Researcher: The target is Down syndrome cell adhesion molecule, isoform AK, from *Drosophila melanogaster*, possibly a single domain of it. What are the two starting sequences?

Modeller: Here they are, each numbered along its own chain.

Target: GASGSVPPSIAPFSFGDDPVNTGENAGVQCMVQKGDVPITIKWTLNSRPIINGEEGITILKLSPKTSVLNIAAVEQDHRGVFKCIAENKAGSSFTTSELKVN

Starting binder, a minibinder: EEEEEEEKLTPKELRSLVKVVKGFFKKYLKEFGDKNPELKKEILEAIKKLEEKANDYKEVVKILKKAFKAIEKQ

The two are predicted to dock like this:
Amino acid sequence: GASGSVPPSIAPFSFGDDPVNTGENAGVQCMVQKGDVPITIKWTLNSRPIINGEEGITILKLSPKTSVLNIAAVEQDHRGVFKCIAENKAGSSFTTSELKVN
Amino acid sequence: EEEEEEEKLTPKELRSLVKVVKGFFKKYLKEFGDKNPELKKEILEAIKKLEEKANDYKEVVKILKKAFKAIEKQ
Repeated sequence: GASGSVPPSIAPFSFGDDPVNTGENAGVQCMVQKGDVPITIKWTLNSRPIINGEEGITILKLSPKTSVLNIAAVEQDHRGVFKCIAENKAGSSFTTSELKVN
Repeated sequence: EEEEEEEKLTPKELRSLVKVVKGFFKKYLKEFGDKNPELKKEILEAIKKLEEKANDYKEVVKILKKAFKAIEKQ
């Protein structure tokens, strides 16, 4: 904008309130609503950085403002707080959702 | 120009990705579909194409990229 860069804001996402059984799939989309590109989107699980292919987790950047996280077969090690972090020159933002596993 | 095995999803991983994103599109249409008929049409077409091309990793990714870019322009 005319006054400066717009920092990221992220649409809420949720794995849902109900626990997922092991072997089932789960996934969420991190969609940045506001913020000037370029935007870096990163994911953590229980405060540990995760990347595509790590621990059976698929992460794809589908657009400048959207990253998809998919787990084809949920395991106990996937239990926890997933965080999506979006950052540009103006600042950073994050949102979280807990994946509950039976 | 080497592709990692992780960038090519297994059939199970691809089916899971398609299922997850189709679910998101259906929820999005339920909440916002009536507000933007042109976007609704594009998302419905994406769902149909995902069902037709579910076994083709490159086609699935292409469909998803087009659909999410359209959503972002709103």

Every structure and every verdict on binding here is computed; nothing has been measured at the bench.

Researcher: The first mutant pairs serine 16 to methionine with phenylalanine 24 to tyrosine, both on the binder's helix 2. Should that pair be avoided?

Modeller: Yes, predicted binding drops a long way. In the template, the binder's Ser16 hydrogen-bonds to the target's Asn70 and rests on Ala72. Met16 still covers Ala72 and reaches Asn25, but the hydrogen bond is gone, as a side chain without a polar group would suggest. Phe24 lies against the target's Gln29 and Met31, while Tyr24 keeps only Gln29. The two replacements come together, so neither can be blamed alone. The template stays as it was.

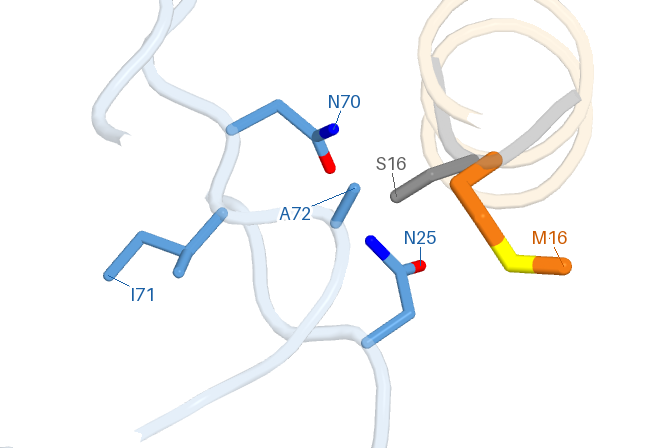
Serine 16 to methionine, with the old side chain in gray, the new one in orange and the target's Asn25, Asn70 and Ala72 among the residues in blue. These views use one predicted model apiece and draw its polar contacts as dashes; the text follows the consensus of the predictions, so the two can differ.

Researcher: Next, two replacements on helix 4: phenylalanine 68 to leucine and glutamate 72 to leucine. If both were made, would binding to the target suffer?

Modeller: Yes, it would suffer badly, according to the prediction. The template's Phe68 covers the target's Gln29, Met31, Leu62 and Thr66. Glu72 hydrogen-bonds to Ser63 and Thr66, including Thr66's backbone, and lies along Lys65. Neither leucine settles into a reliable position in the model, so their new contacts can't be read. One likely factor is that leucine can't replace glutamate's charge or hydrogen bonds. The template is unchanged.

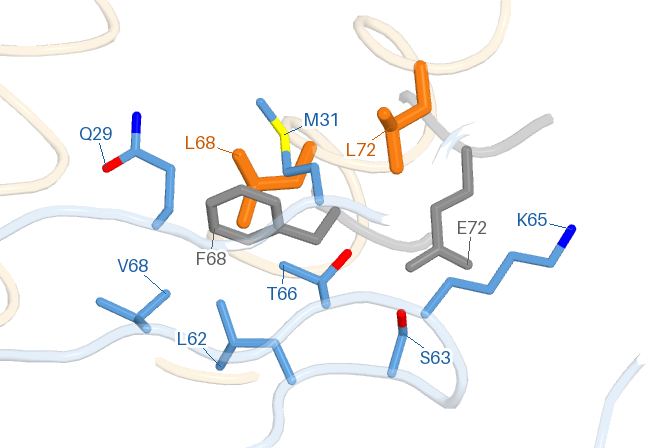
Phenylalanine 68 to leucine and glutamate 72 to leucine, near the target's Met31, Leu62, Ser63, Lys65 and Thr66.

Researcher: With phenylalanine 24 to valine on helix 2 and phenylalanine 68 to isoleucine on helix 4, is binding to the target tightened or loosened?

Modeller: Loosened, and severely, by the look of the prediction. Phe24 and Phe68 both touch the target's Gln29 and Met31 in the template. Val24 holds on to Gln29 but loses Met31; Ile68 keeps Leu62 and Thr66 but loses both Gln29 and Met31. That leaves Met31 with neither contact, probably because both new side chains are smaller than phenylalanine. The mutant is dropped, with the blame shared between its replacements.

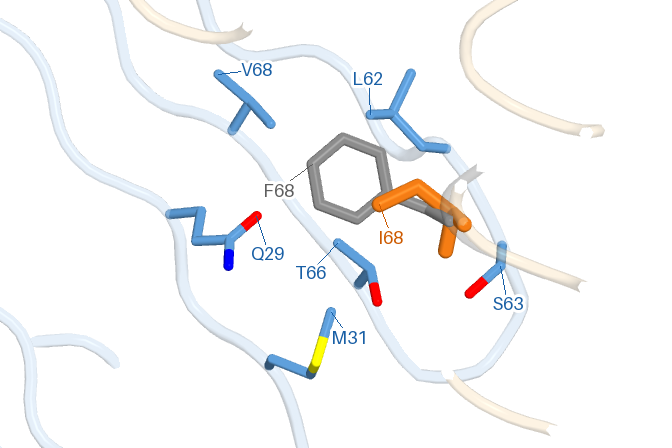
Phenylalanine 68 to isoleucine, beside the target's Gln29, Met31, Leu62 and Thr66.

Researcher: Consider lysine 19 to arginine with phenylalanine 24 to isoleucine, both on helix 2. Would the binder bind better or worse after that?

Modeller: Worse, apparently, though the predicted loss is less drastic than in the earlier mutants. Residue 19 only grazes the target's Asn25, as lysine or as arginine. Ile24 stays against Gln29 but gives up Met31, and Phe68 loses its own contact with Gln29. Leu17 picks up the target's Leu60, which evidently doesn't make up the difference. Isoleucine's smaller, non-aromatic side chain may explain the lost Met31 contact, but the pair was modelled together. The template stands.

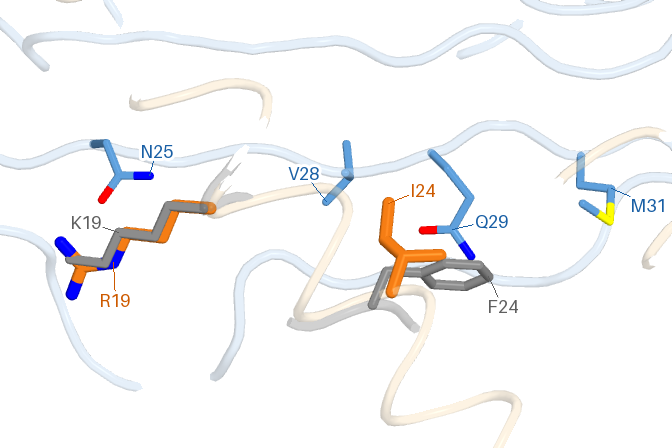
Lysine 19 to arginine and phenylalanine 24 to isoleucine, near the target's Asn25, Gln29 and Met31.

Researcher: On helix 4, lysine 65 to arginine comes with glutamate 72 to alanine. Should this mutant be avoided?

Modeller: Yes, predicted binding falls sharply. Arg65 does nicely on paper: it keeps lysine's packing against the target's Leu62 and adds a hydrogen bond to that residue's backbone. Ala72, however, has no steady contact with the target, whereas Glu72 hydrogen-bonds to Ser63 and Thr66 and lies against Lys65. Alanine has neither the charge nor the polar group for those interactions, which probably matters here. Still, no mutant tests either replacement alone. The template carries on unchanged.

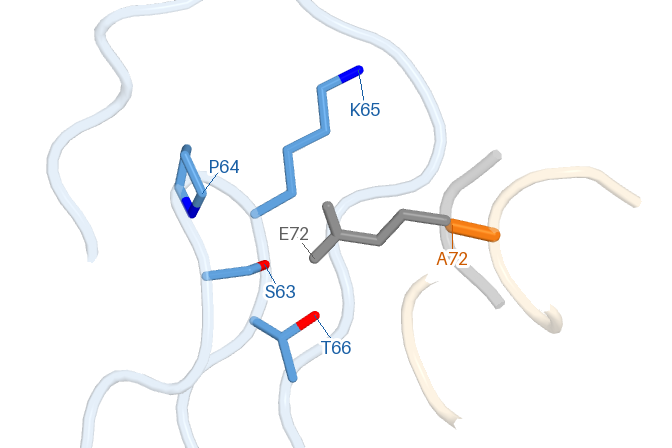
Glutamate 72 to alanine, near the target's Ser63, Lys65 and Thr66.

Researcher: What about serine 16 to threonine on helix 2 together with phenylalanine 68 to leucine on helix 4? If they were made, would binding to the target suffer?

Modeller: Yes, the model expects it to suffer heavily. Ser16's hydrogen bond to the target's Asn70 and Phe68's broad contact with Gln29, Met31, Leu62 and Thr66 are what the template has at stake. Neither new side chain is placed with any certainty, so the contacts don't explain the loss. Threonine even keeps serine's hydroxyl, so a simple loss of polarity can't account for it at position 16. The template remains.

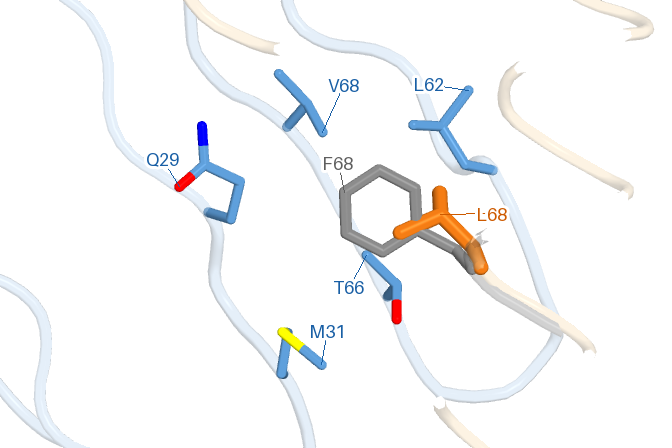
Phenylalanine 68 to leucine, with the mutant laid onto the earlier design's pose, near the target's Gln29, Met31, Leu62 and Thr66.

Researcher: Now leucine 9 to isoleucine, in a loop, and valine 20 to histidine, on helix 2. With both, is binding to the target tightened or loosened?

Modeller: Tightened, by the look of the prediction. Val20 in the template merely packs on the target's Gly27. His20 covers Gly27 and Val28, hydrogen-bonds to the backbone of both, and forms another hydrogen bond to Gln29. Histidine's polar ring plausibly suits this stretch of strand better than valine, which can't hydrogen-bond through its side chain. Elsewhere there are small costs: Ile9 only brushes Thr58, where Leu9 packed on it, and Phe68 loses Gln29. Both replacements are carried forward, making this mutant the new template.

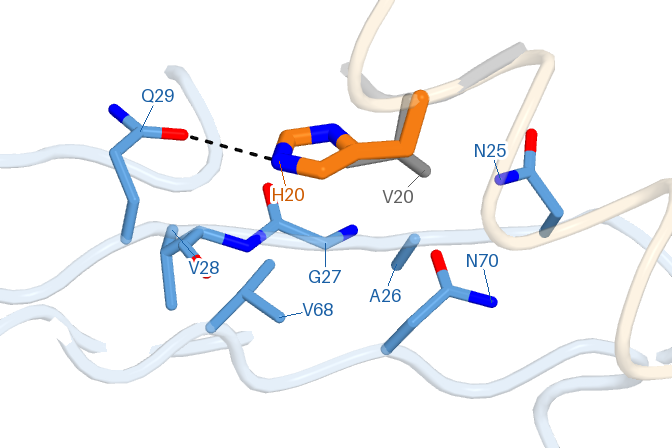
Valine 20 to histidine, beside the target's Gly27, Val28 and Gln29.

Researcher: On that new template, take glutamate 5 to alanine on helix 1 and serine 16 to glycine on helix 2. Would the binder bind better or worse?

Modeller: Better, the prediction says. Glu5 only skims the target's Asn52 and Leu60, and Ala5 has no steady contact at all. At position 16, the serine's hydrogen bond to Asn70 and its packing on Ala72 give way to hydrogen bonds from the glycine's own backbone to the target's Asn25 and Asn70. Having no side chain may be what leaves that backbone accessible. The gain belongs to the pair, as neither change is tested separately. Both are kept, and this becomes the template.

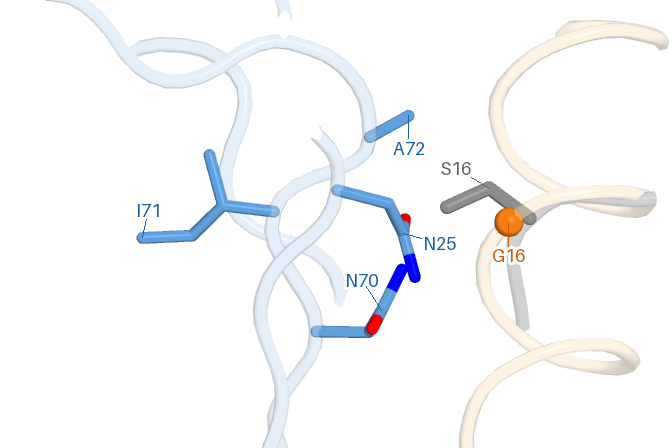
Serine 16 to glycine, near the target's Asn25, Asn70 and Ala72.

Researcher: Should lysine 22 to methionine on helix 2, combined with phenylalanine 68 to isoleucine on helix 4, be avoided?

Modeller: Not necessarily; predicted binding is about the same. Residue 22 has no steady contact with the target before or after. Ile68 keeps Leu62 and Thr66 but loses Met31, and Glu72 no longer packs on Lys65. In return, Ile9 now packs on Thr58 and Leu60, and Leu17 also reaches Leu60. Those extra nonpolar contacts may offset the losses. With no predicted gain, the template is kept.

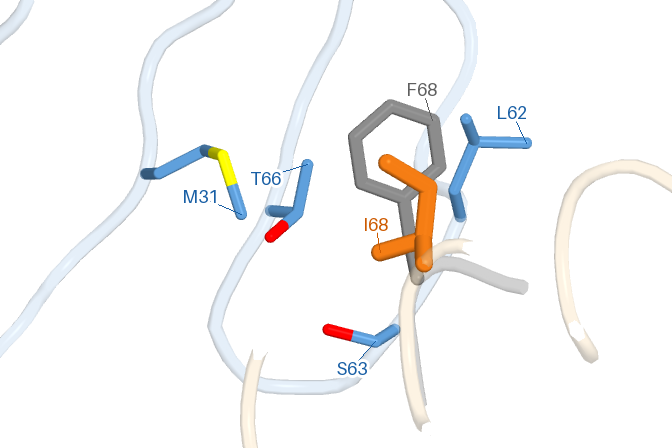
Phenylalanine 68 to isoleucine in the updated template, near the target's Met31, Leu62 and Thr66.

Researcher: The same phenylalanine 68 to isoleucine can be paired with glutamate 13 to glutamine on helix 2. If that were done, would binding to the target suffer?

Modeller: No, it should hold steady, by the prediction. Glu13 packs on the target's Ala72; Gln13 spreads into faint touches on Gly56, Thr58, Asn70 and Ala72. Ile68 again keeps Leu62 and Thr66 without Met31, and Glu72 again loses its packing on Lys65. Glutamine is close to glutamate in size but uncharged, so the charge at position 13 may count for little. The template doesn't change.

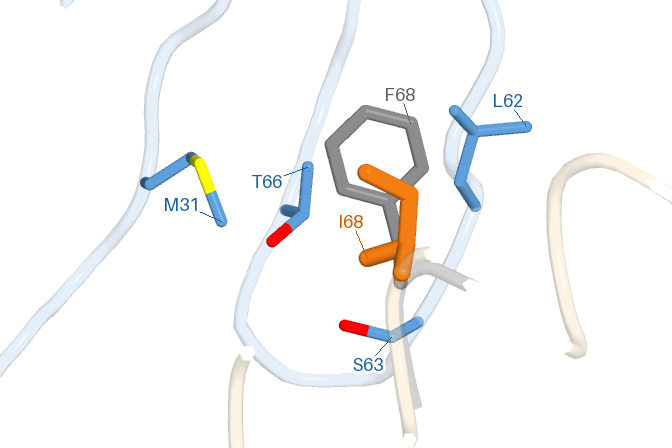
Phenylalanine 68 to isoleucine, with the target's Met31, Leu62, Ser63 and Thr66.

Researcher: Keep glutamate 13 to glutamine, but pair it with lysine 19 to asparagine, also on helix 2. Is binding to the target tightened or loosened?

Modeller: Seemingly neither, in the prediction. Gln13 makes the same faint touches in place of firmer packing on Ala72. Asn19, though shorter than lysine and uncharged, still only grazes the target's Asn25. Gly16 loses its backbone hydrogen bond to Asn70, yet the overall forecast barely moves, and the contacts don't show what compensates. The template is retained.

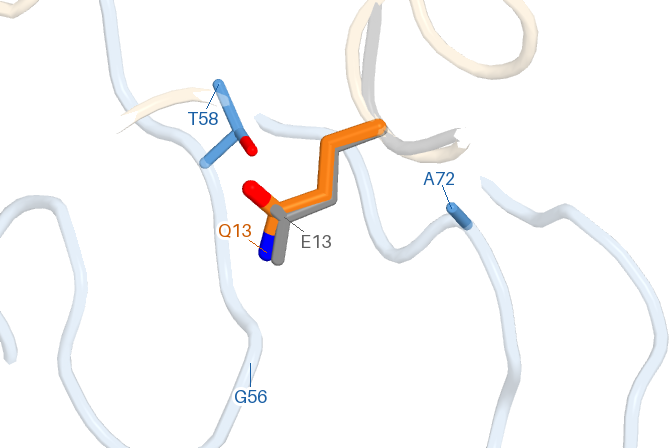
Glutamate 13 to glutamine, near the target's Gly56, Thr58 and Ala72.

Researcher: Another partner for glutamate 13 to glutamine is lysine 53 to histidine, in a binder loop. Would that mutant bind better or worse?

Modeller: Neither; it should be similar, as modelled. Position 53 has no steady contact with the target as lysine or as histidine, so little direct effect is expected from it. Gln13 behaves as before, touching Gly56, Thr58, Asn70 and Ala72 only lightly, and Gly16 again loses the hydrogen bond to Asn70. The template is left alone.

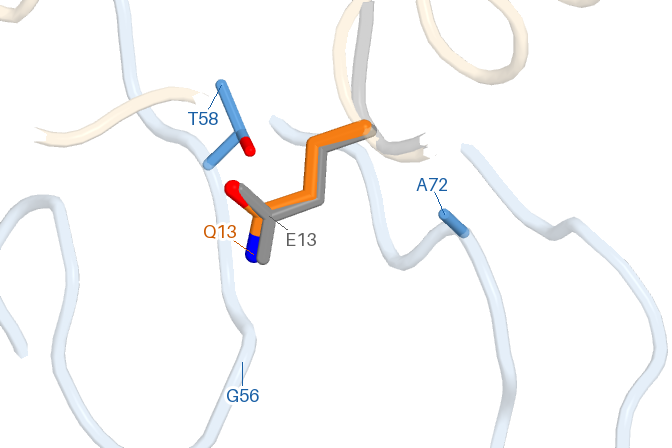
Glutamate 13 to glutamine in the mutant that also carries histidine 53, with the target's Gly56, Thr58 and Ala72.

Researcher: Back on helix 2, should glycine 16 to tyrosine with phenylalanine 24 to methionine be avoided?

Modeller: Yes, predicted binding drops steeply. Tyr16 packs on the target's Asn25 and Ala72, but the template's backbone hydrogen bonds to Asn25 and Asn70 disappear. A bulky side chain probably holds the helix off from the target there. Met24 stays on Gln29 and loses Met31, even though methionine is long and nonpolar. The replacements share the blame, and the template stays.

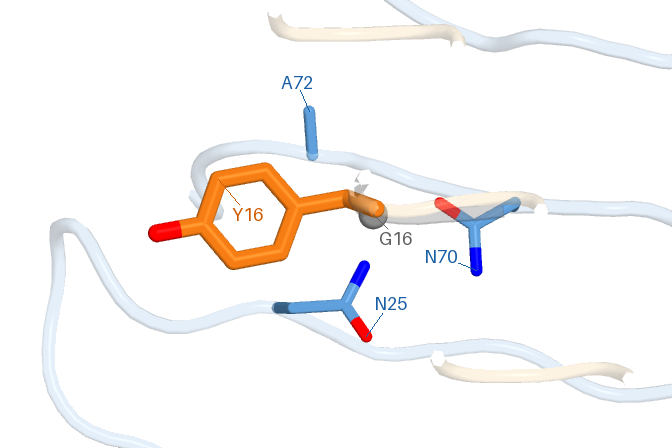
Glycine 16 to tyrosine, near the target's Asn25, Asn70 and Ala72.

Researcher: Then alanine 5 to tyrosine on helix 1 and leucine 64 to phenylalanine on helix 4. If both were made, would binding to the target suffer?

Modeller: No, the prediction has it holding steady. Tyr5 only grazes the target's Asn52 and Leu60, much as the original glutamate did. Phe64 packs on Leu62 just as Leu64 does, which fits one nonpolar side chain standing in for another. Gly16 loses its hydrogen bond to Asn70, without a visible penalty overall. The template is not replaced.

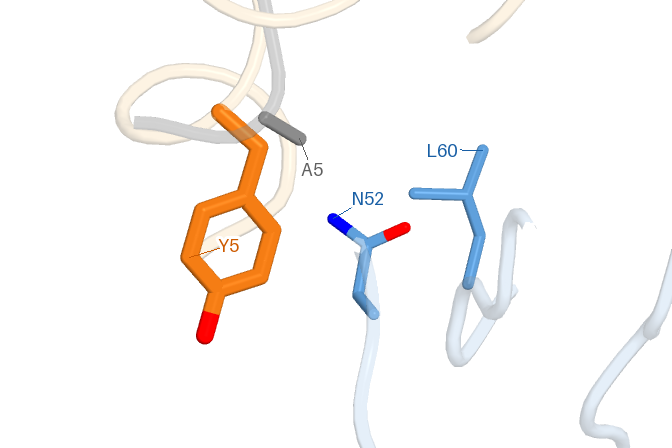
Alanine 5 to tyrosine, near the target's Asn52 and Leu60.

Researcher: With lysine 19 to histidine on helix 2 and phenylalanine 68 to asparagine on helix 4, is binding to the target tightened or loosened?

Modeller: Loosened, and by a wide margin, in the prediction. Lys19 merely grazes Asn25, while Phe68 packs on the target's Met31, Leu62 and Thr66. Neither new side chain has a dependable position, so the replacement contacts are unknown. A small polar asparagine seems a poor substitute for phenylalanine beside Met31 and Leu62, though the histidine may contribute too. The template holds.

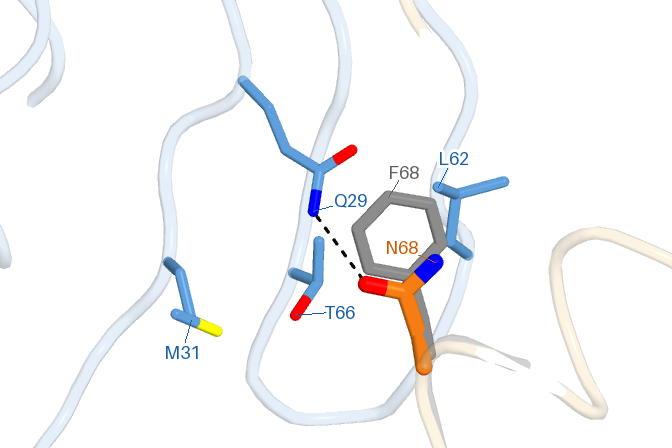
Phenylalanine 68 to asparagine, near the target's Met31, Leu62 and Thr66.

Researcher: Glycine 16 to tyrosine can also be paired with phenylalanine 24 to arginine, both on helix 2. Would the binder bind better or worse?

Modeller: Much worse, apparently, as far as the model can tell. The template's Gly16 backbone bonds to Asn25 and Asn70, and its Phe24 packs on Gln29 and Met31. Neither Tyr16 nor Arg24 is placed reliably, so the loss can't be traced contact by contact. A charged arginine is likely ill suited to Phe24's place against Met31. The template is unchanged.

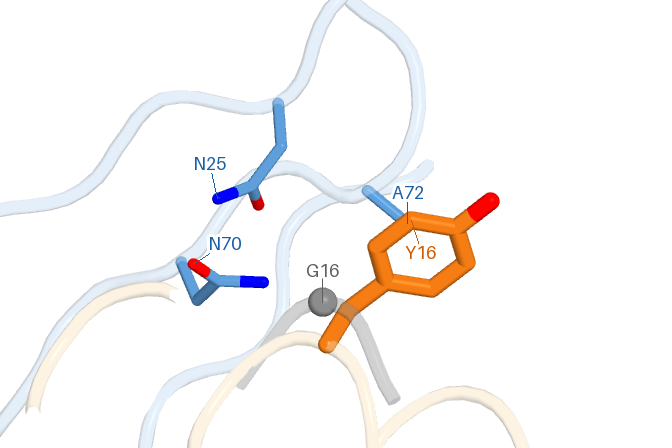
Glycine 16 to tyrosine in the mutant that also carries arginine 24, near the target's Asn25, Asn70 and Ala72.

Researcher: Which design comes out on top, then?

Modeller: The template as it now stands: the starting binder with alanine 5, isoleucine 9, glycine 16 and histidine 20. It is predicted to bind better than the starting design, through a confidently modelled interface.

Final binder: EEEEAEEKITPKELRGLVKHVKGFFKKYLKEFGDKNPELKKEILEAIKKLEEKANDYKEVVKILKKAFKAIEKQ

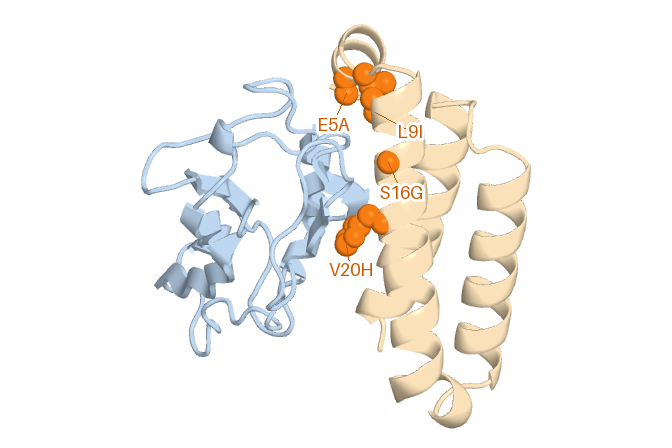
The whole complex, with the target in pale blue, the binder in pale orange and the side chains that differ from the start as orange spheres.

Researcher: What does this target want from a binder?

Modeller: The predictions favor two helices laid across its strands, each position with its own demand.

On helix 2, position 16 wants to be very small. Glycine lets the backbone bond to Asn25 and Asn70, while every mutant with methionine, threonine or tyrosine there is predicted to do far worse. Position 20 favors a side chain that can hydrogen-bond along Gly27, Val28 and Gln29, as histidine does. Position 24 favors phenylalanine against Gln29 and Met31: the mutants with tyrosine, valine, isoleucine, methionine or arginine all lose ground.

On helix 4, position 68 wants a sizeable nonpolar side chain over Leu62 and Thr66. Phenylalanine also reaches Met31; isoleucine is tolerated in the later template, though not alongside valine 24 in the first. Leucine and asparagine appear only in mutants that fare badly. Position 72 favors glutamate, for its bonds to Ser63 and Thr66, and position 64 a nonpolar residue on Leu62.

Avoid bulk at 16, and avoid giving up the glutamate at 72. Positions 5, 13, 19, 22 and 53 touch the target lightly or not at all, or tolerate change, and look like lesser levers. Since every mutant combines two replacements, these remain leanings, not proofs, about any single residue.